# Nanobody design against a Bacteroidales adenine-specific DNA methyltransferase

Target sequence: MIQDPTKPLIAVFEKYRHKIEPYTLFERFMEYVIAGFDVTFSKLDRPFTLDESTACMELFSAWVTTMNEVLKTKEWYDILGDVYMSYLSGTMKKQWTGQFFTPKHICDFMAQITDPGENGGESIMDCCCGSGRMLLASHVLHPGNYCCAQDMDRICCLMTVCNFIIHGVRGEVVCGNSLDPTDYREGWKINETLNLIGIPSARAMTKEESFSYRSGMAMMKEIKVESDEVKIPATVIQQKKPQEPIQYSLFD

Starting nanobody (numbered sequentially along the chain): QVQLQESGGGLVQAGGSLRLSCAGSGRTSNIYWMAWFRQAPGKEREFVSSILLSGTGGVYRDSVKGRFTIARDNAANAVYLQMNSLKPEDTAVYYCAARDFFLITTYWGQGTQVTVSS

The two are predicted to dock like this:
Amino acid sequence: MIQDPTKPLIAVFEKYRHKIEPYTLFERFMEYVIAGFDVTFSKLDRPFTLDESTACMELFSAWVTTMNEVLKTKEWYDILGDVYMSYLSGTMKKQWTGQFFTPKHICDFMAQITDPGENGGESIMDCCCGSGRMLLASHVLHPGNYCCAQDMDRICCLMTVCNFIIHGVRGEVVCGNSLDPTDYREGWKINETLNLIGIPSARAMTKEESFSYRSGMAMMKEIKVESDEVKIPATVIQQKKPQEPIQYSLFD
Amino acid sequence: QVQLQESGGGLVQAGGSLRLSCAGSGRTSNIYWMAWFRQAPGKEREFVSSILLSGTGGVYRDSVKGRFTIARDNAANAVYLQMNSLKPEDTAVYYCAARDFFLITTYWGQGTQVTVSS
Repeated sequence: MIQDPTKPLIAVFEKYRHKIEPYTLFERFMEYVIAGFDVTFSKLDRPFTLDESTACMELFSAWVTTMNEVLKTKEWYDILGDVYMSYLSGTMKKQWTGQFFTPKHICDFMAQITDPGENGGESIMDCCCGSGRMLLASHVLHPGNYCCAQDMDRICCLMTVCNFIIHGVRGEVVCGNSLDPTDYREGWKINETLNLIGIPSARAMTKEESFSYRSGMAMMKEIKVESDEVKIPATVIQQKKPQEPIQYSLFD
Repeated sequence: QVQLQESGGGLVQAGGSLRLSCAGSGRTSNIYWMAWFRQAPGKEREFVSSILLSGTGGVYRDSVKGRFTIARDNAANAVYLQMNSLKPEDTAVYYCAARDFFLITTYWGQGTQVTVSS
């Protein structure tokens, strides 16, 4: 048994590297997966070429086959995040940013000490989601919740959508700066009908449909009301995180 | 490469029913989703319902849940839309759509008119 589950995917990237640059193929693959599970037939901005479809179908087969094996012994696994960190970002992004996704055991630990709600049906938010690992760990220990992921890096959003699809996580992903609630670049609903039809799904989500967007706009309105009232004789309204930049301090 | 033919549209009184049919022909082996869309005059085309050809159950826009039912024919790449309790706001051209899994291409039918009179 191969103990490196990323090898089957990397082999496909290597097979096609002279036709499609690996980073580009990674992005297109995730778009291919999302489009393939799109129950509402959202319009594609750019159709897939035959070369792209051929490579993406091989990646899809490797992805599903490998995940089926890994999930026999693991409750969740972020294979796309591991491919990204170990194969795709090692030369440029890793060296320049030092950015890594949270290790699995840290995600599992944080999920164990966090109880988002014993009632079920709660909304759980991660405003700098990376590849979605924290929400995957939370989903395993606290199923039945609506998971809301946000990241300003589109590649991270796409990885999170794909991870939600294959792990059966119901929720949404928003691409945008979480410090600015009006910054809604792109959004997806995931698995909204999974319990009804037994099939994973994804679709484009408007900002009016987004729990993350509506929650951010409501919080912004509350901050504005408090500021306009200007009654701070002895109390300082502090730690309104949307007013300050958020750094990715949780990445290794 | 895939041809879609709708049928079953027409004029009906409010509260009435219609059954739309969509049959696919050509290279249909890669078709895995089929769907109904509609477009009222001056409005954008909107999703109505979809169904996975290998599965059970359908997906519906909220405004038609409980009134419309999508179903497939096991022997053909065909779907039906049973529309009950029709309302004037359901008046539109209804389009059949299919999506293959290899190219992620959407194929469209020509449309069939549904008119619901008050």

All structures and binding changes here are computed, coming from a model's assessment of each variant's interface and not from measurement.

## 1. R99V and F101V

This CDR3 mutant ranks far worse than its parent, the starting nanobody. In the parent, R99 hydrogen-bonds to the backbone of target A35 and S42 and lies against target F41. F101 touches target M57 and makes a backbone hydrogen bond to target Y32. Valine offers neither arginine's hydrogen-bonding groups nor phenylalanine's reach, and the mutant has no reliable pose. Either substitution could be responsible.

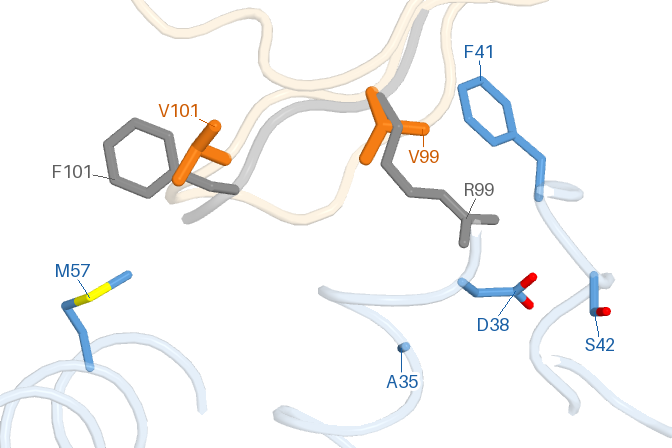
R99V and F101V overlaid on the parent's pose, with old side chains gray, new ones orange and target A35, F41, S42 and M57 blue. Here and below, any dashes link polar atoms that lie close in one sampled model; a bond that most other predictions lack is treated as absent in the text.

## 2. F101Y and I104G

The calculation strongly disfavors this pair and cannot place the nanobody with confidence. The parent's I104 sits in a hydrophobic patch formed by target Y32, A35, L44 and F48, which glycine would leave uncovered. F101Y adds a hydroxyl to the ring beside target M57. Their separate effects are unresolved here.

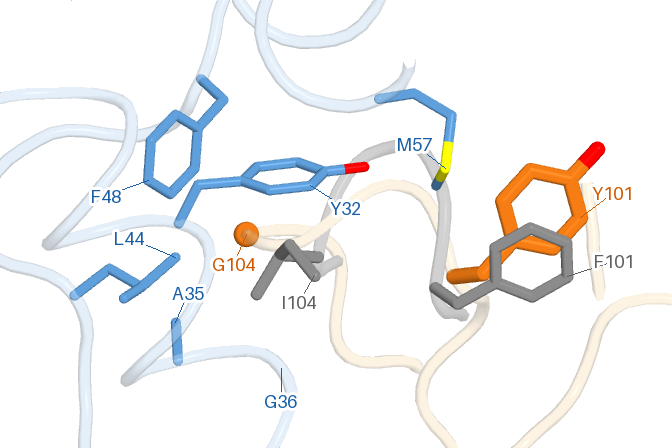
F101Y and I104G overlaid on the parent's pose, near target Y32, L44, F48 and M57.

## 3. I104V

I104V is predicted to bind more weakly. Valine reaches the same target residues as isoleucine, but nearby binder F102 loses its contact with target L50 and its backbone hydrogen bond to target S53. Isoleucine's extra carbon may help seat this stretch of CDR3.

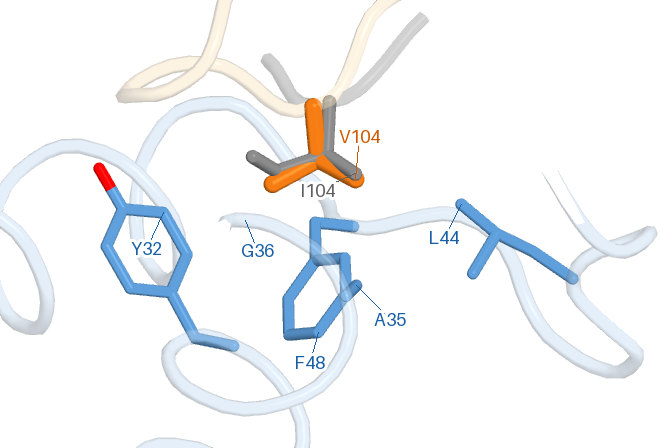
I104V among target Y32, A35, L44 and F48.

## 4. A97T

A97T ranks far below the parent. Binder A97 lies against target F41, a loop residue also surrounded by binder W33, A35, F37 and R99. The mutant's placement is uncertain, but a larger, branched side chain plausibly crowds the space this ring occupies.

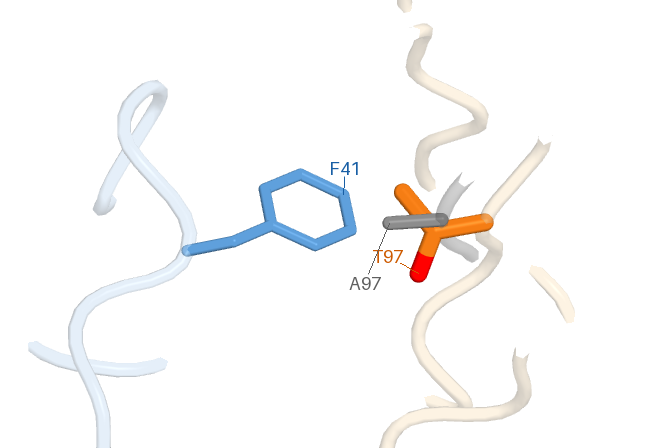
A97T beside target F41.

## 5. T106V

With T106V, predicted binding weakens. The parent's threonine only grazes target F41, whereas the similarly shaped, nonpolar valine rests against it. Binder W33 gains contact with target F37, and binder R99 trades its hydrogen bond to the backbone of target S42 for one to target D38. That shift may be costly, though the contacts offer no clear explanation.

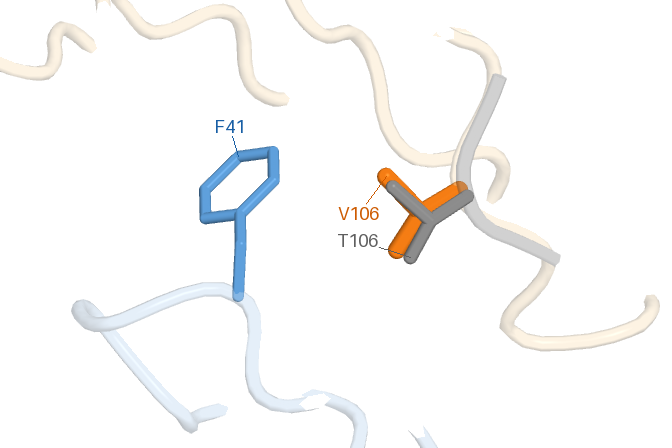
T106V next to target F41.

## 6. A35S and A97K

Together, A35S and A97K are heavily disfavored, leaving no dependable model of the complex. Both binder alanines line the pocket for target F41. Serine adds polarity there, and lysine adds length and charge. Crowding at position 97 would agree with A97T, but A35S may also contribute.

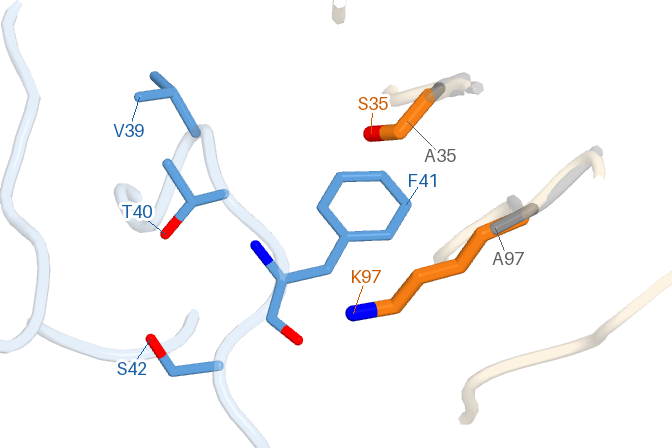
A35S and A97K overlaid on the parent's pose, near target V39, T40, F41 and S42.

## 7. R99L and F102A

The mutant carrying R99L and F102A is predicted to bind much more weakly, and its pose is unresolved. The parent's F102 spreads across the helical target residues L50, S53, T54 and M57, a surface too broad for alanine to cover. Leucine also removes R99's hydrogen bonds, so the loss cannot be assigned to one site.

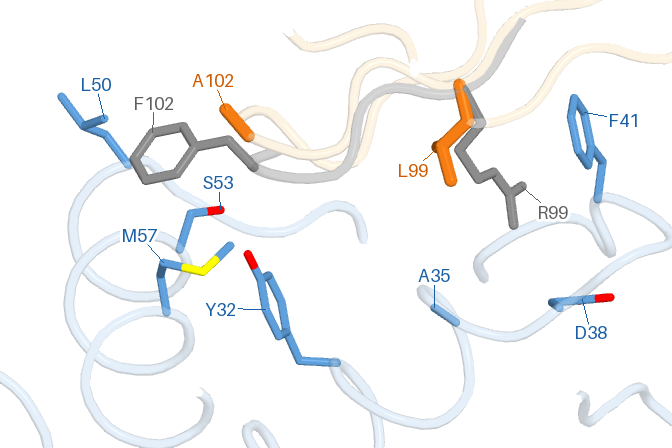
R99L and F102A overlaid on the parent's pose, near target A35, F41, L50, S53 and M57.

## 8. W33Y and R99L

This combination ranks far worse, with no trustworthy binding mode. In CDR1, the parent's W33 rests on target V39 and F41, and tyrosine keeps an aromatic ring there. The loss of R99's hydrogen bonds might suffice to explain the result, which says little about tyrosine itself.

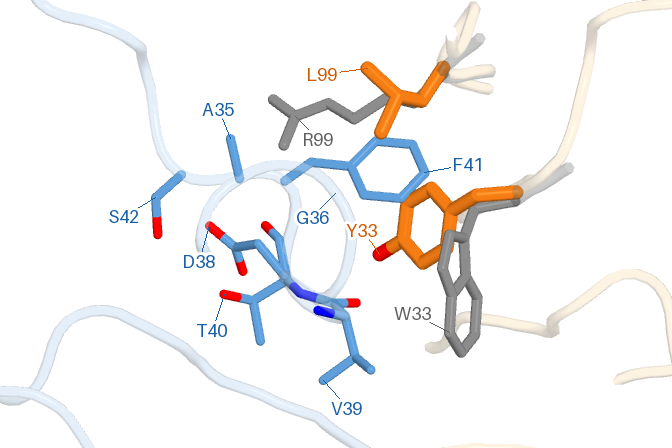
W33Y and R99L overlaid on the parent's pose, near target A35, V39, F41 and S42.

## 9. A97V and F101Y

The calculation again strongly prefers the parent and finds no convincing pose for the mutant. Valine is branched like threonine but nonpolar, so crowding of target F41 would fit every substitution at binder position 97. F101Y, beside target M57, is again paired with another change, leaving its own effect unknown.

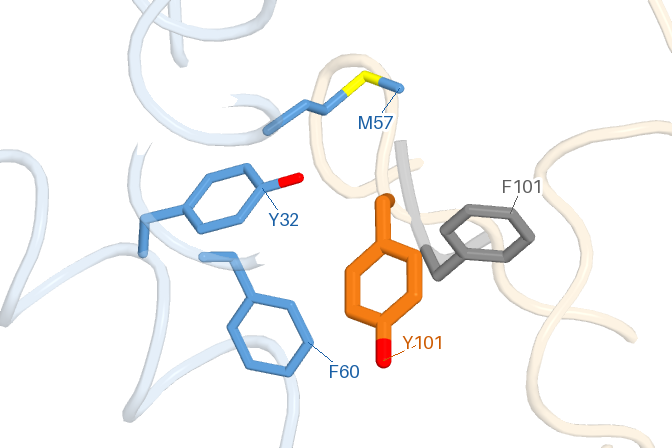
F101Y near target Y32, M57 and F60.

## 10. R99V and I104N

Predicted binding falls sharply with R99V and I104N, and the model cannot settle on a placement. Asparagine brings a polar amide to the hydrophobic patch around target L44 and F48, while valine removes arginine's links to the target backbone. Either could be damaging.

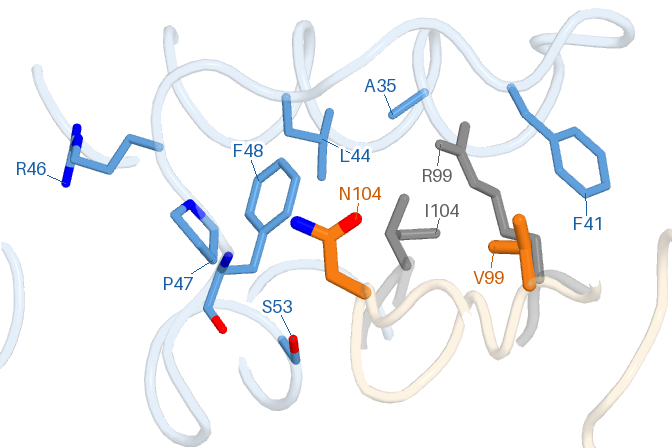
R99V and I104N overlaid on the parent's pose, near target A35, F41, L44 and F48.

## 11. S50D and G57F

These CDR2 substitutions rank far worse and yield no credible pose. The parent's S50 hydrogen-bonds to the backbone of target V39, and its G57 only brushes target I197. Aspartate may bury a charge, or phenylalanine may be too bulky. The parent remains the starting nanobody.

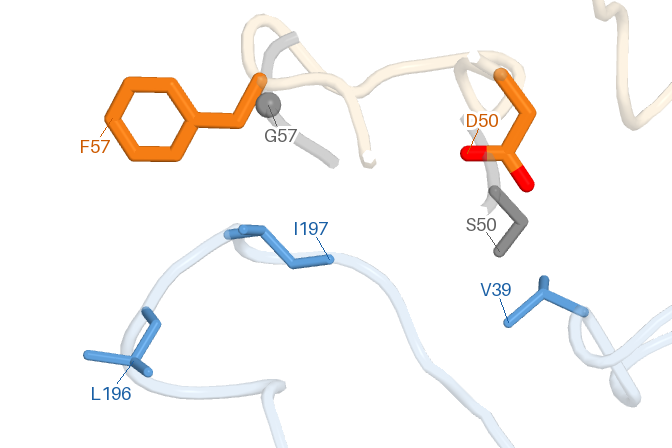
S50D and G57F near target V39, L196 and I197.

## 12. G57S and L103F

G57S with L103F is favored by the calculation. The parent's L103 skims target F48 and S53, whereas F103 lies against target L50 and S53. Binder S57, like the glycine, hardly meets target I197. Elsewhere, binder W33 gains contact with target F37 and D38, and binder V59 loses target T193. The broader ring at position 103 is a plausible source of the gain, although neither substitution is tested alone. Both carry forward into the new parent.

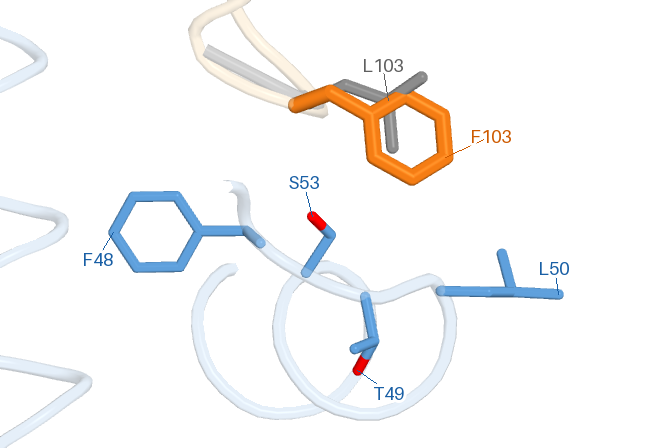
L103F beside target F48, T49, L50 and S53.

## 13. I104G

On the new parent, I104G is predicted to bind far more weakly, with no reliable pose. Glycine strips away the side chain that fills the patch at target Y32, A35, L44 and F48, and it may also loosen CDR3. The milder loss with valine supports a need for hydrophobic bulk here.

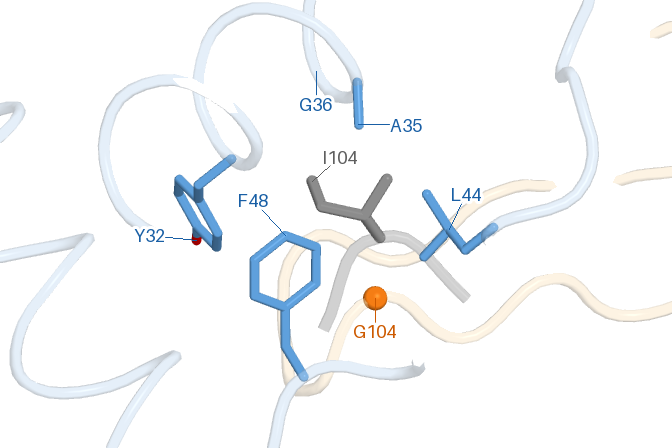
I104G overlaid on the parent's pose, among target Y32, A35, L44 and F48.

## 14. W33T

W33T ranks better than the parent. Tryptophan touches target F37, D38, V39 and F41, while threonine keeps only F41. Binder R99 also loses its hydrogen bond to the backbone of target A35. These losses do not explain the gain, though the rigid indole may fit awkwardly against the target loop. This mutant becomes the parent.

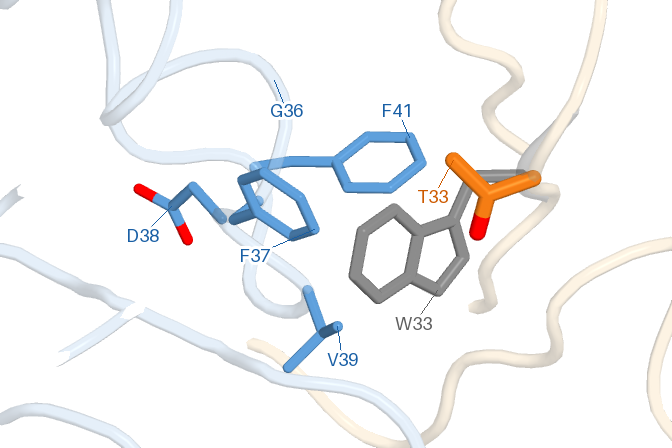
W33T near target F37, D38, V39 and F41.

## 15. R99L

R99L alone is strongly disfavored, and the nanobody's position becomes uncertain. In this parent, R99 hydrogen-bonds to the backbone of target F41 and S42 and lies against the F41 ring. Leucine could offer nonpolar contact but cannot replace those bonds. Their loss probably matters in the earlier R99V and R99L mutants too.

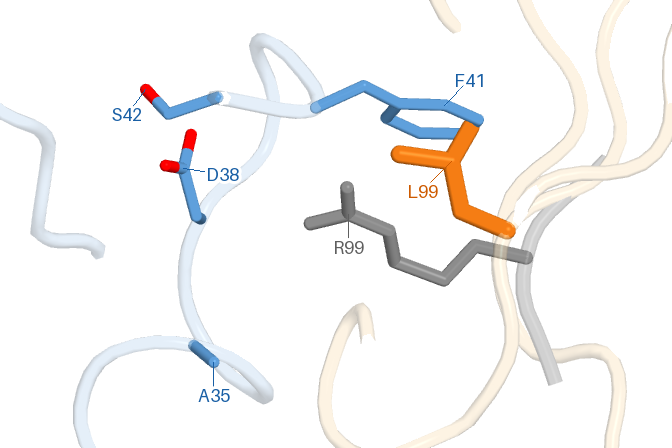
R99L overlaid on the parent's pose, near target A35, D38, F41 and S42.

## 16. N30G and T33R

This CDR1 mutant is predicted to bind more tightly. Binder position 30 has no steady target contact as either asparagine or glycine. Where T33 meets only target F41, R33 also reaches target V39 and hydrogen-bonds to the backbone of target G36. Arginine's flexible chain and polar tip may suit this site better than a short side chain or a rigid ring, although N30G could contribute through loop shape. Both substitutions are kept.

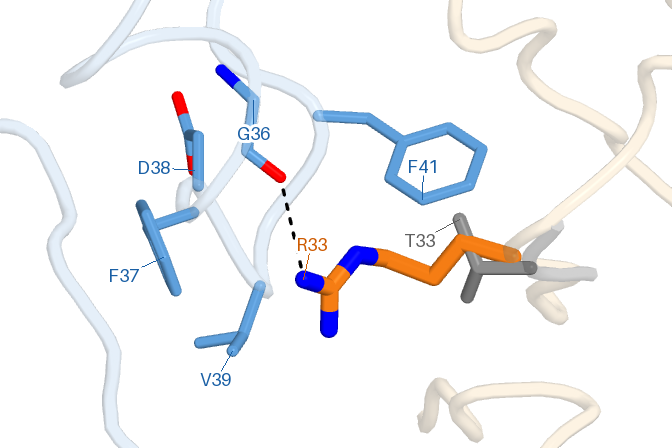
T33R near target G36, D38, V39 and F41.

## What the predictions favor

The best design carries N30G, W33R, G57S and L103F. It ranks far above the starting nanobody and has a confidently predicted interface.

Final sequence: QVQLQESGGGLVQAGGSLRLSCAGSGRTSGIYRMAWFRQAPGKEREFVSSILLSGTSGVYRDSVKGRFTIARDNAANAVYLQMNSLKPEDTAVYYCAARDFFFITTYWGQGTQVTVSS

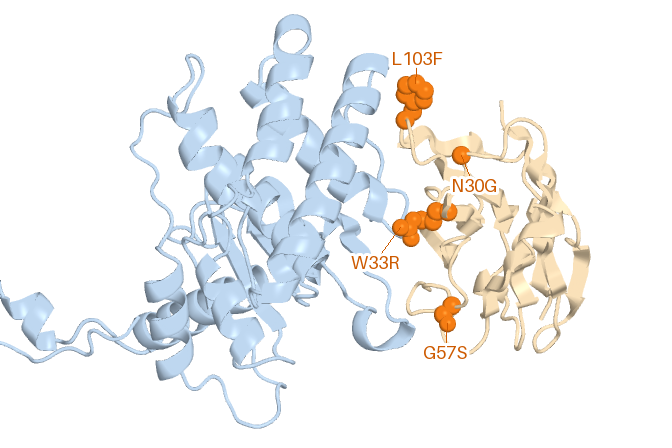
The final complex, with the target pale blue, the nanobody pale orange and side chains that differ from the start as orange spheres.

The predictions favor a pocket for target F41, lined by binder R33, A35, F37, A97, R99 and T106. Position 97 does best as a small alanine. Arginine is preferred at position 99, apparently because it bonds to the target backbone. Binder Y32, R33 and S50 add hydrogen bonds to the backbone at target G36 and V39, and position 33 need not be aromatic.

The neighboring target surface appears to want large hydrophobic side chains. Binder I104 fills the patch at target Y32, A35, L44 and F48, while binder F101, F102 and F103 cover the stretch from target T49 to M57. Support for these phenylalanines comes only from contacts and paired substitutions.

The calculation argues against enlarging binder A97, shortening I104, replacing R99 with an aliphatic residue, or combining S50D with G57F. Extra contact alone is a poor guide: T106V adds packing and ranks worse, while W33T gives some up and ranks better.